The target is a PBS lyase HEAT-like repeat protein from Methanoregulaceae, possibly a single domain of it: MTGHLLGVAEKTSTDIVQSIMELGKKGQPAVDFLLLALKDEDKRIRIAAAHALGEIGDRRSVEPLISMLADRDRDIRFISASALGMIGDPRATEPLASACADENCFVRITAKEALARLSCRH

The starting binder is a nanobody, numbered sequentially along its chain: EVQLVESGGGLVQPGGSLRLSCAASGSIFNTLVMAWYRQAPGKGRELVAGISRSGFTDYADSVKGRFTISRDNAKNTLYLQMNSLRPEDTAVYYCAFLILNLRTGALNLYWGQGTLVTVSS

In silico complex, binder last:
Amino acid sequence: MTGHLLGVAEKTSTDIVQSIMELGKKGQPAVDFLLLALKDEDKRIRIAAAHALGEIGDRRSVEPLISMLADRDRDIRFISASALGMIGDPRATEPLASACADENCFVRITAKEALARLSCRH
Amino acid sequence: EVQLVESGGGLVQPGGSLRLSCAASGSIFNTLVMAWYRQAPGKGRELVAGISRSGFTDYADSVKGRFTISRDNAKNTLYLQMNSLRPEDTAVYYCAFLILNLRTGALNLYWGQGTLVTVSS
């Protein structure tokens, strides 16, 4: 699926990230493409997709983002916690609580903030 | 390239106060988290405090109630108000910014060069 998702086999990762950010501005119609981009081999594309899905707030992204909280890469754990906080779906409560004990300070801080946002919505 | 410069360190007596600053320069897109770390002589680097873009804070237990972290998003500047300083607070203090580059998707951690705080009679 690398580079194939958006017809981007001949584009640079930076071009693809820019396309994802523009796609994210379209909101709900972009969600299916962004969910596929969460699976990209390129970490930067996964980060861009997670950020965009958080901005859109569509609940279809919640379970994929929860699974990313267990990623071995700190940046992926960080951006997924951030996105889940923006979406505000209570399904993320227990996974985010676990992320509050993350080895990485930035993951812990964003997980705590995300939990606070979820609590205020309930 | 992003560069972080700390200032405000120095020598202070126990019970005194200092205010540290960390200013960022360069192309700044989206600074998501800012934090202060410290490294005492012969010890590892440890988290002191962190603050999210929206102002959510987290503190090491050893500094709660004495230190206050804050940030100015418009100036991309981080602060640490240190009150009731103790000899065990003696360390080199480093700022760290976690920045998302929206153009490239890069999520990078940048470190300052450090500023020395000495708390001694």

Every structure here, and every gain, loss or tie in binding, is a computed estimate rather than a measurement.

Is any binding penalty predicted from the substitution S52->A in the binder's CDR2? Yes, a penalty. Alanine removes a hydroxyl that could form hydrogen bonds, but neither design settles into a reliable pose, so no contact explains the loss. The starting design remains the parent, on which the next trial builds.

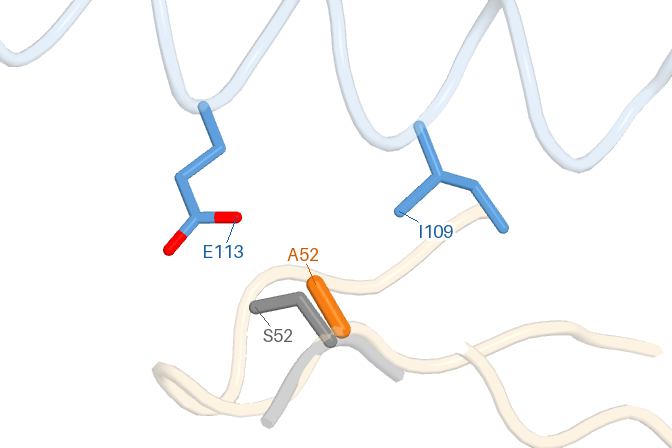
S52->A near target I109 and E113, with the old side chain in gray, the new one in orange and target residues in blue. Each close-up shows one of several predicted models, with close polar atoms joined by dashes; the text follows the consensus of the predictions, so the two can differ.

Is predicted binding lost with G50->V in CDR2? No, it is gained, by a wide margin. The binder now takes a defined pose, with V50 against the target's F106 and I109. In this background, a branched hydrocarbon side chain probably helps settle the binder on that hydrophobic patch. This variant becomes the parent.

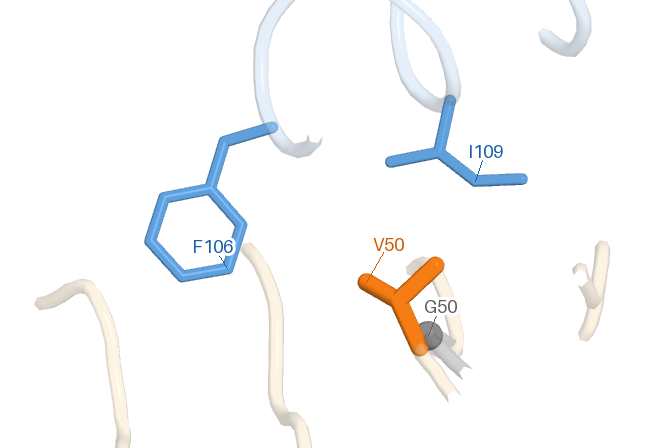
G50->V beside target F106 and I109.

Up, down or flat: predicted binding after F56->Y in CDR2 with R103->G and L107->Y in CDR3? Sharply down. In the parent, F56 lies on target I109, E113 and A116, R103 grazes target T14, V17 and Q18, and L107 rests on target D75 and F78. The variant has no dependable pose, and this trial cannot say which substitution is responsible. None is kept.

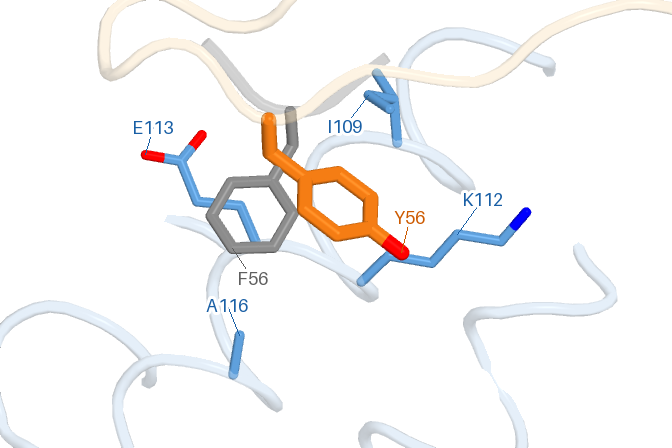
F56->Y with target I109, K112, E113 and A116.

Is the variant with N30->G and L32->G in CDR1 and L100->F in CDR3 expected to bind worse? No, better. The glycines give up a faint touch on target H51 at position 30 and packing against target F78 at position 32. Where L100 met only H51, however, F100 reaches target M21, I47, H51 and I79, suggesting that the broad ring fills a largely hydrophobic pocket. Binder S52 also gains target I109 and L98 gains R74, while V50 loses F106. The trial does not separate the three substitutions, and all pass into the new parent.

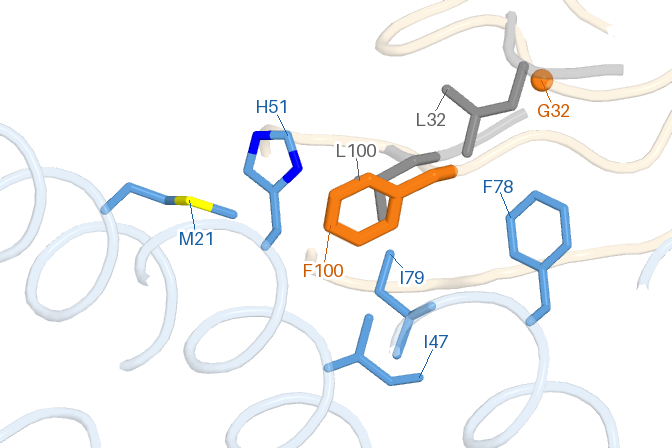
L100->F and L32->G with target M21, I47, H51, F78 and I79.

Should I28->T in CDR1, V50->G in CDR2 and R103->Y in CDR3 together count as a predicted downgrade? Yes, a downgrade. Position 28 has no lasting contact either way, G50 only brushes the target I109 that valine leaned on, and Y103 settles against target Q18. Binder S52 loses I109, but D58 picks it up and forms a salt bridge with target R108, while L102 gains target M21. These mixed changes leave the loss unexplained, and the parent stays.

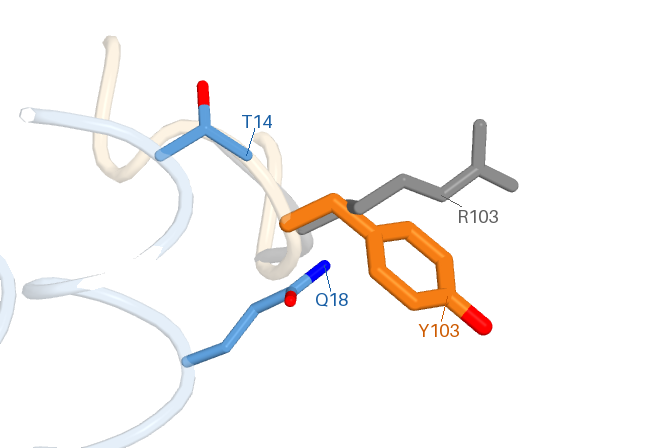
R103->Y near target T14 and Q18.

Is any binding penalty predicted from R53->N in CDR2 with F100->S and A106->W in CDR3? Yes, a heavy one. Position 53 skims target E113 before and after. W106 lies against target K43 and R44, where alanine hardly reached R44, but S100 loses all of the ring's contacts. Binder L98 also leaves target R74, while D58 pairs with R108. The emptied pocket is the likeliest cause, since serine is small and polar. The variant is dropped.

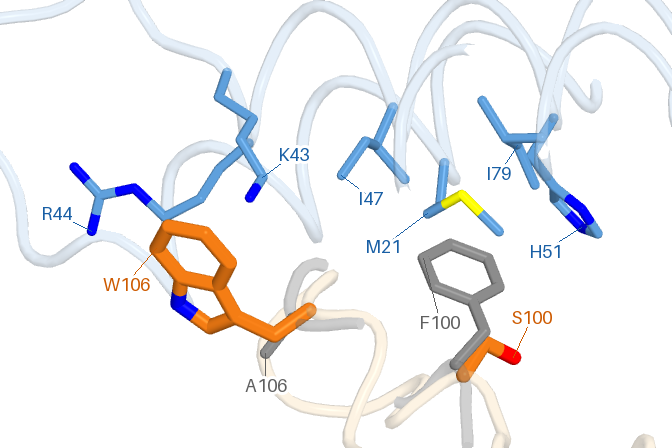
F100->S and A106->W with target M21, K43, R44, I47, H51 and I79.

Is predicted binding lost with R103->Y alone? Yes, it declines. Arginine's light contacts with target T14, V17 and Q18 become equally light ones with T14 and R44. The pose shifts: binder A35 loses target F106, V50 trades I109 for F106, and S52 loses I109, although D58 gains R108 and L102 gains M21. No single contact clearly explains the decline, but this substitution could account for the earlier loss alongside I28->T and V50->G. The parent keeps R103.

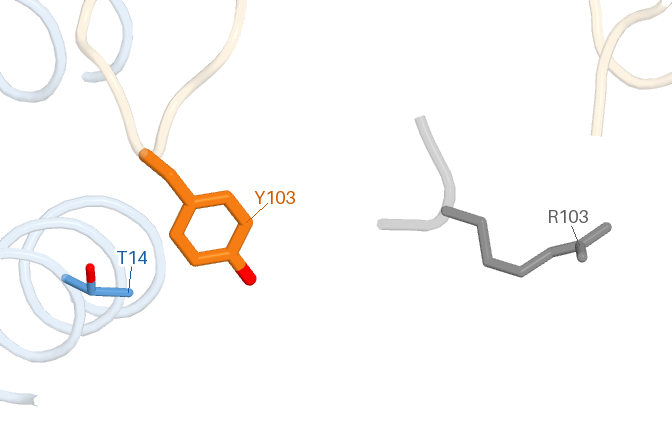
R103->Y near target T14, with the old binder laid onto the new pose.

Up, down or flat: predicted binding after V50->G in CDR2 with F100->R and L102->G in CDR3? Far down. The substitutions remove side chains that met target I109, the pocket and H51, respectively, and no reliable pose remains. A charged arginine is plausibly a poor match for target M21, I47 and I79, though its effect is not isolated. The parent is unchanged.

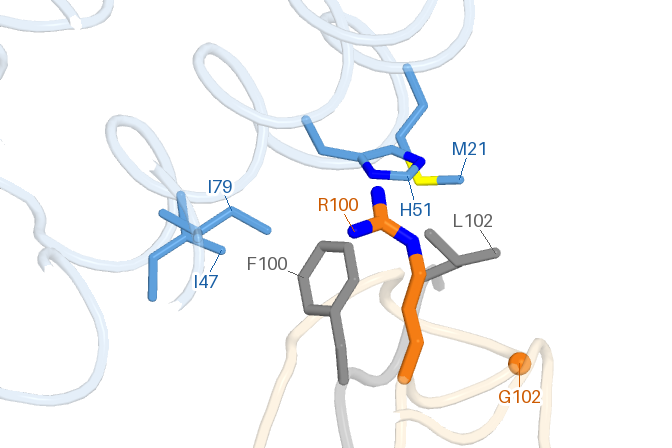
F100->R and L102->G with target M21, I47, H51 and I79.

Is the variant with V33->K in CDR1, S54->L in CDR2 and R103->Y in CDR3 expected to bind worse? Yes, worse. K33 keeps valine's contacts with target F78 and F106, adds I109 and T110, and forms a salt bridge with E113. L54 replaces serine's hydrogen bond to E113 with packing and a backbone hydrogen bond, while Y103 stays peripheral. Binder V50 gains target F106 and D58 gains R108. The extra contacts do not deliver a better design, but since R103->Y is unfavorable alone, the other two substitutions cannot be judged. None is carried forward.

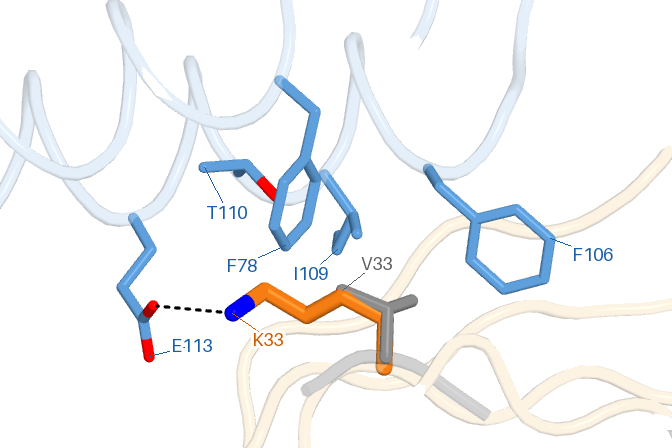
V33->K with target F78, F106, I109, T110 and E113.

Should I28->T and F29->S in CDR1 with V50->G in CDR2 count as a predicted downgrade? No, an upgrade. Positions 28 and 29 hold no persistent contact before or after, and G50 only brushes target I109. Around it, binder Y37 gains target F106, and D58 meets I109 and forms a salt bridge with R108, while S52 loses I109 and L102 loosens from H51. With F100 in place, valine may no longer be needed to settle the pose. I28->T and V50->G lost ground when combined with R103->Y, so the partner substitution evidently matters. All three enter the new parent.

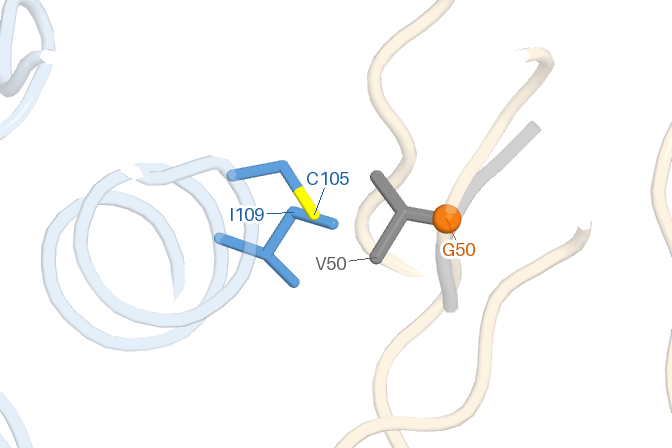
V50->G near target C105 and I109.

Is any binding penalty predicted from F100->H, G105->L and L107->Y, all in CDR3? Yes, a large one. In the parent, F100 fills its pocket, G105 sits lightly by target V17, M21, I47 and A48, and L107 lies on target I47, D75 and F78. The variant has no trustworthy pose. A more polar ring in the pocket and extra bulk beside it could each contribute. The parent stands.

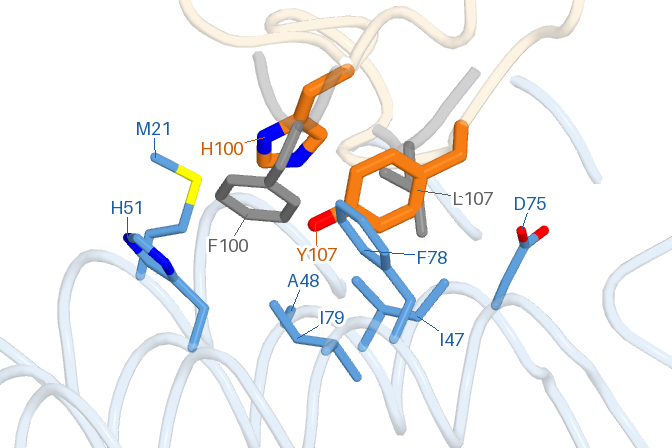
L107->Y and F100->H with target M21, I47, A48, H51, D75, F78 and I79.

Is predicted binding lost with L98->R, F100->M and G105->R in CDR3? Yes, it declines steeply. R98 keeps target F78 and F106 and exchanges contact with R74 for a salt bridge to D75. R105 presses against target V17 and M21 and pairs with E55. M100, however, retains only H51 and I79, and binder Y37 loses target F106. The new salt bridges apparently cannot make up for the lost hydrophobic packing, and the variant is discarded.

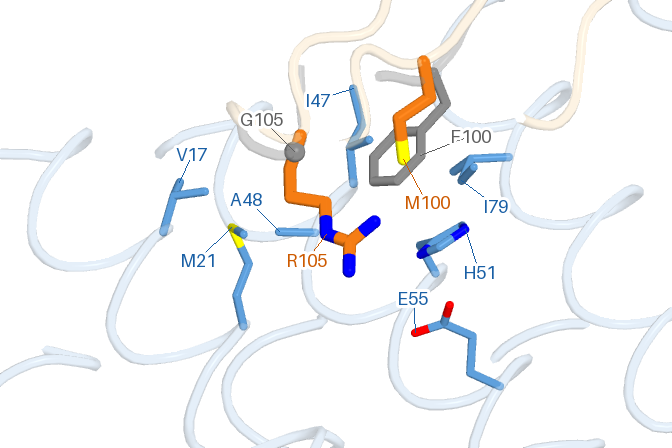
F100->M and G105->R with target V17, M21, I47, A48, H51, E55 and I79.

Up, down or flat: predicted binding after F100->L alone? Down, and by a lot. Leucine keeps target H51 but loses M21, I47 and I79. Binder T31 also loses target F78 and L107 loses I47, with only L102 gaining H51. This trial isolates position 100: being hydrophobic is not enough, and the pocket seems to need phenylalanine's reach and flat shape. F100 stays.

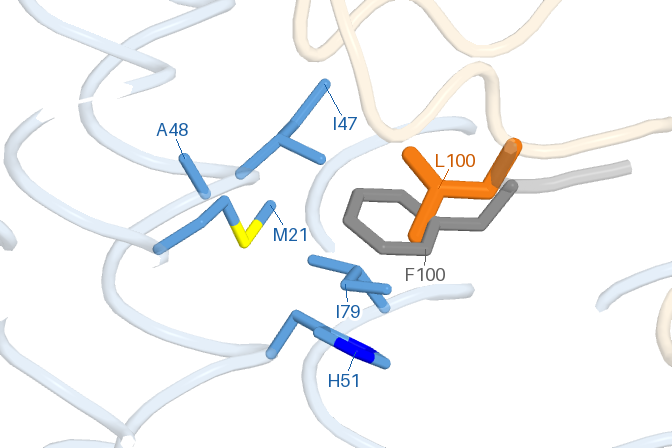
F100->L with target M21, I47, A48, H51 and I79.

Is the variant with G50->S and F56->V in CDR2 and F100->W in CDR3 expected to bind worse? Yes, much worse. Serine adds a polar group near target I109, valine removes the ring that covered target K112, E113 and A116, and tryptophan enlarges the ring in the pocket. No convincing pose survives. Tryptophan may be too big, but the other substitutions could also be responsible. The parent is retained.

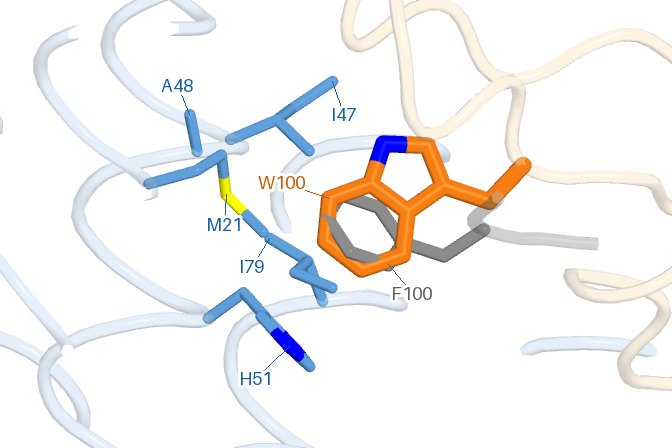
F100->W with target M21, I47, A48, H51 and I79.

Should S52->A in CDR2 with F100->R and L102->P in CDR3 count as a predicted downgrade? Yes, a severe one. A52 still touches target E113 but cannot make serine's hydrogen bond. R100 holds I47 and H51 while losing M21 and I79, and P102 skims target V17 and M21 where leucine skimmed M21 and H51. Binder T31 loses target F78, and L98 loses R74. A poorly filled pocket probably contributes again, perhaps along with the missing hydrogen bond. Nothing is kept.

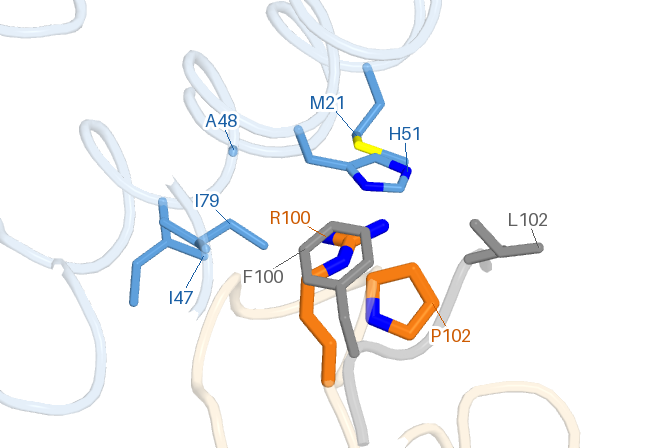
F100->R and L102->P with target M21, I47, A48, H51 and I79.

Is any binding penalty predicted from F56->Y alone in CDR2? None, and no bonus either. Both rings lie across target K112, E113 and A116, so the added hydroxyl appears to be tolerated. This points to R103->G or L107->Y in the earlier loss involving Y56, although that trial had a different parent. F56 is retained.

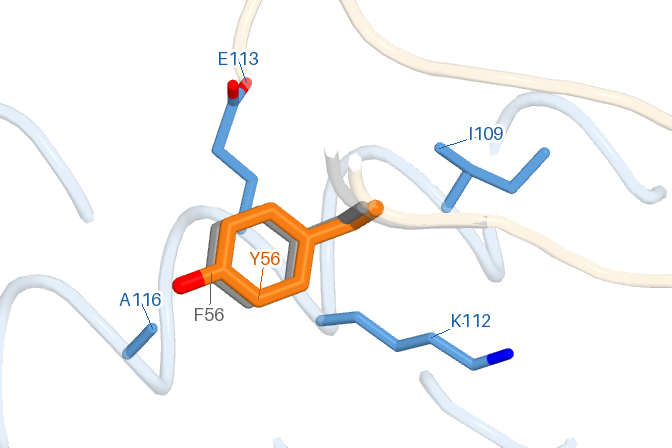
F56->Y with target I109, K112, E113 and A116.

Is predicted binding lost with R53->F in CDR2 and L102->M and L107->F in CDR3? Yes, it declines. F53 gives up arginine's slight contact with target E113. M102 sits more firmly on target M21 and H51, and F107 adds I79 to leucine's I47, D75 and F78. Yet binder T31 loses target F78, and S52 loses its hydrogen bond to E113. Extra bulk in CDR3 may nudge the other loops out of place, though no substitution is isolated. The parent stays.

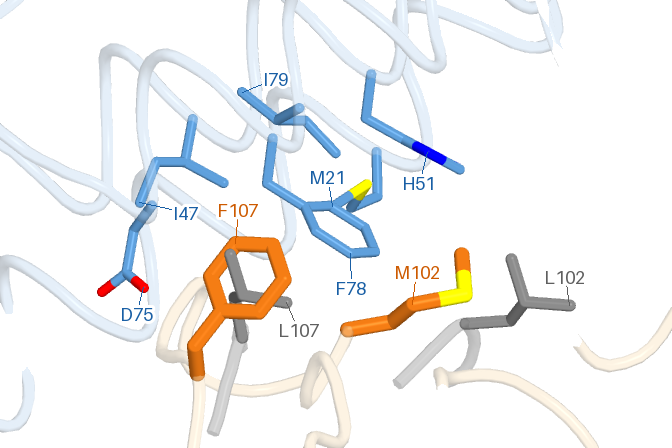
L107->F and L102->M with target M21, I47, H51, D75, F78 and I79.

The best design overall comes from the tenth trial and is predicted to bind far better than the start, with a confidently modelled interface. It carries I28->T, F29->S, N30->G, L32->G and L100->F, with position 50 back to glycine: EVQLVESGGGLVQPGGSLRLSCAASGSTSGTGVMAWYRQAPGKGRELVAGISRSGFTDYADSVKGRFTISRDNAKNTLYLQMNSLRPEDTAVYYCAFLIFNLRTGALNLYWGQGTLVTVSS

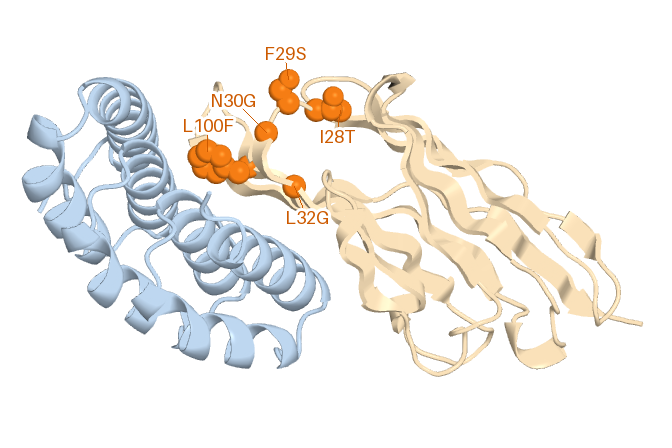
The final complex, with the target in pale blue, the binder in pale orange and side chains that differ from the start as orange spheres.

The predictions favor, most clearly, phenylalanine at binder position 100, in the pocket formed by target M21, I47, H51 and I79. Leucine there is much poorer, and every variant that replaces the phenylalanine loses heavily, although the other replacements come with additional substitutions.

They also favor mostly hydrophobic cover for the target's helical face around F78, C105, F106 and I109, supplied by binder T31, V33, A35, L98, L107 and L109, together with framework Y37 and L47. Polar contacts line the edges: binder S52 and S54 hydrogen-bond to target E113, D58 forms salt bridges with R108 and K112, and backbone hydrogen bonds join T57 to K112 and T104 to Q18. Most of these roles are read from the model rather than tested singly. At binder position 56, either phenylalanine or tyrosine suits the surface of target K112, E113 and A116.

The predictions argue against alanine at binder position 52, tyrosine at 103 and, less certainly, an aromatic ring at 107. They also argue against adding salt bridges or peripheral contacts at the expense of the packing around F100.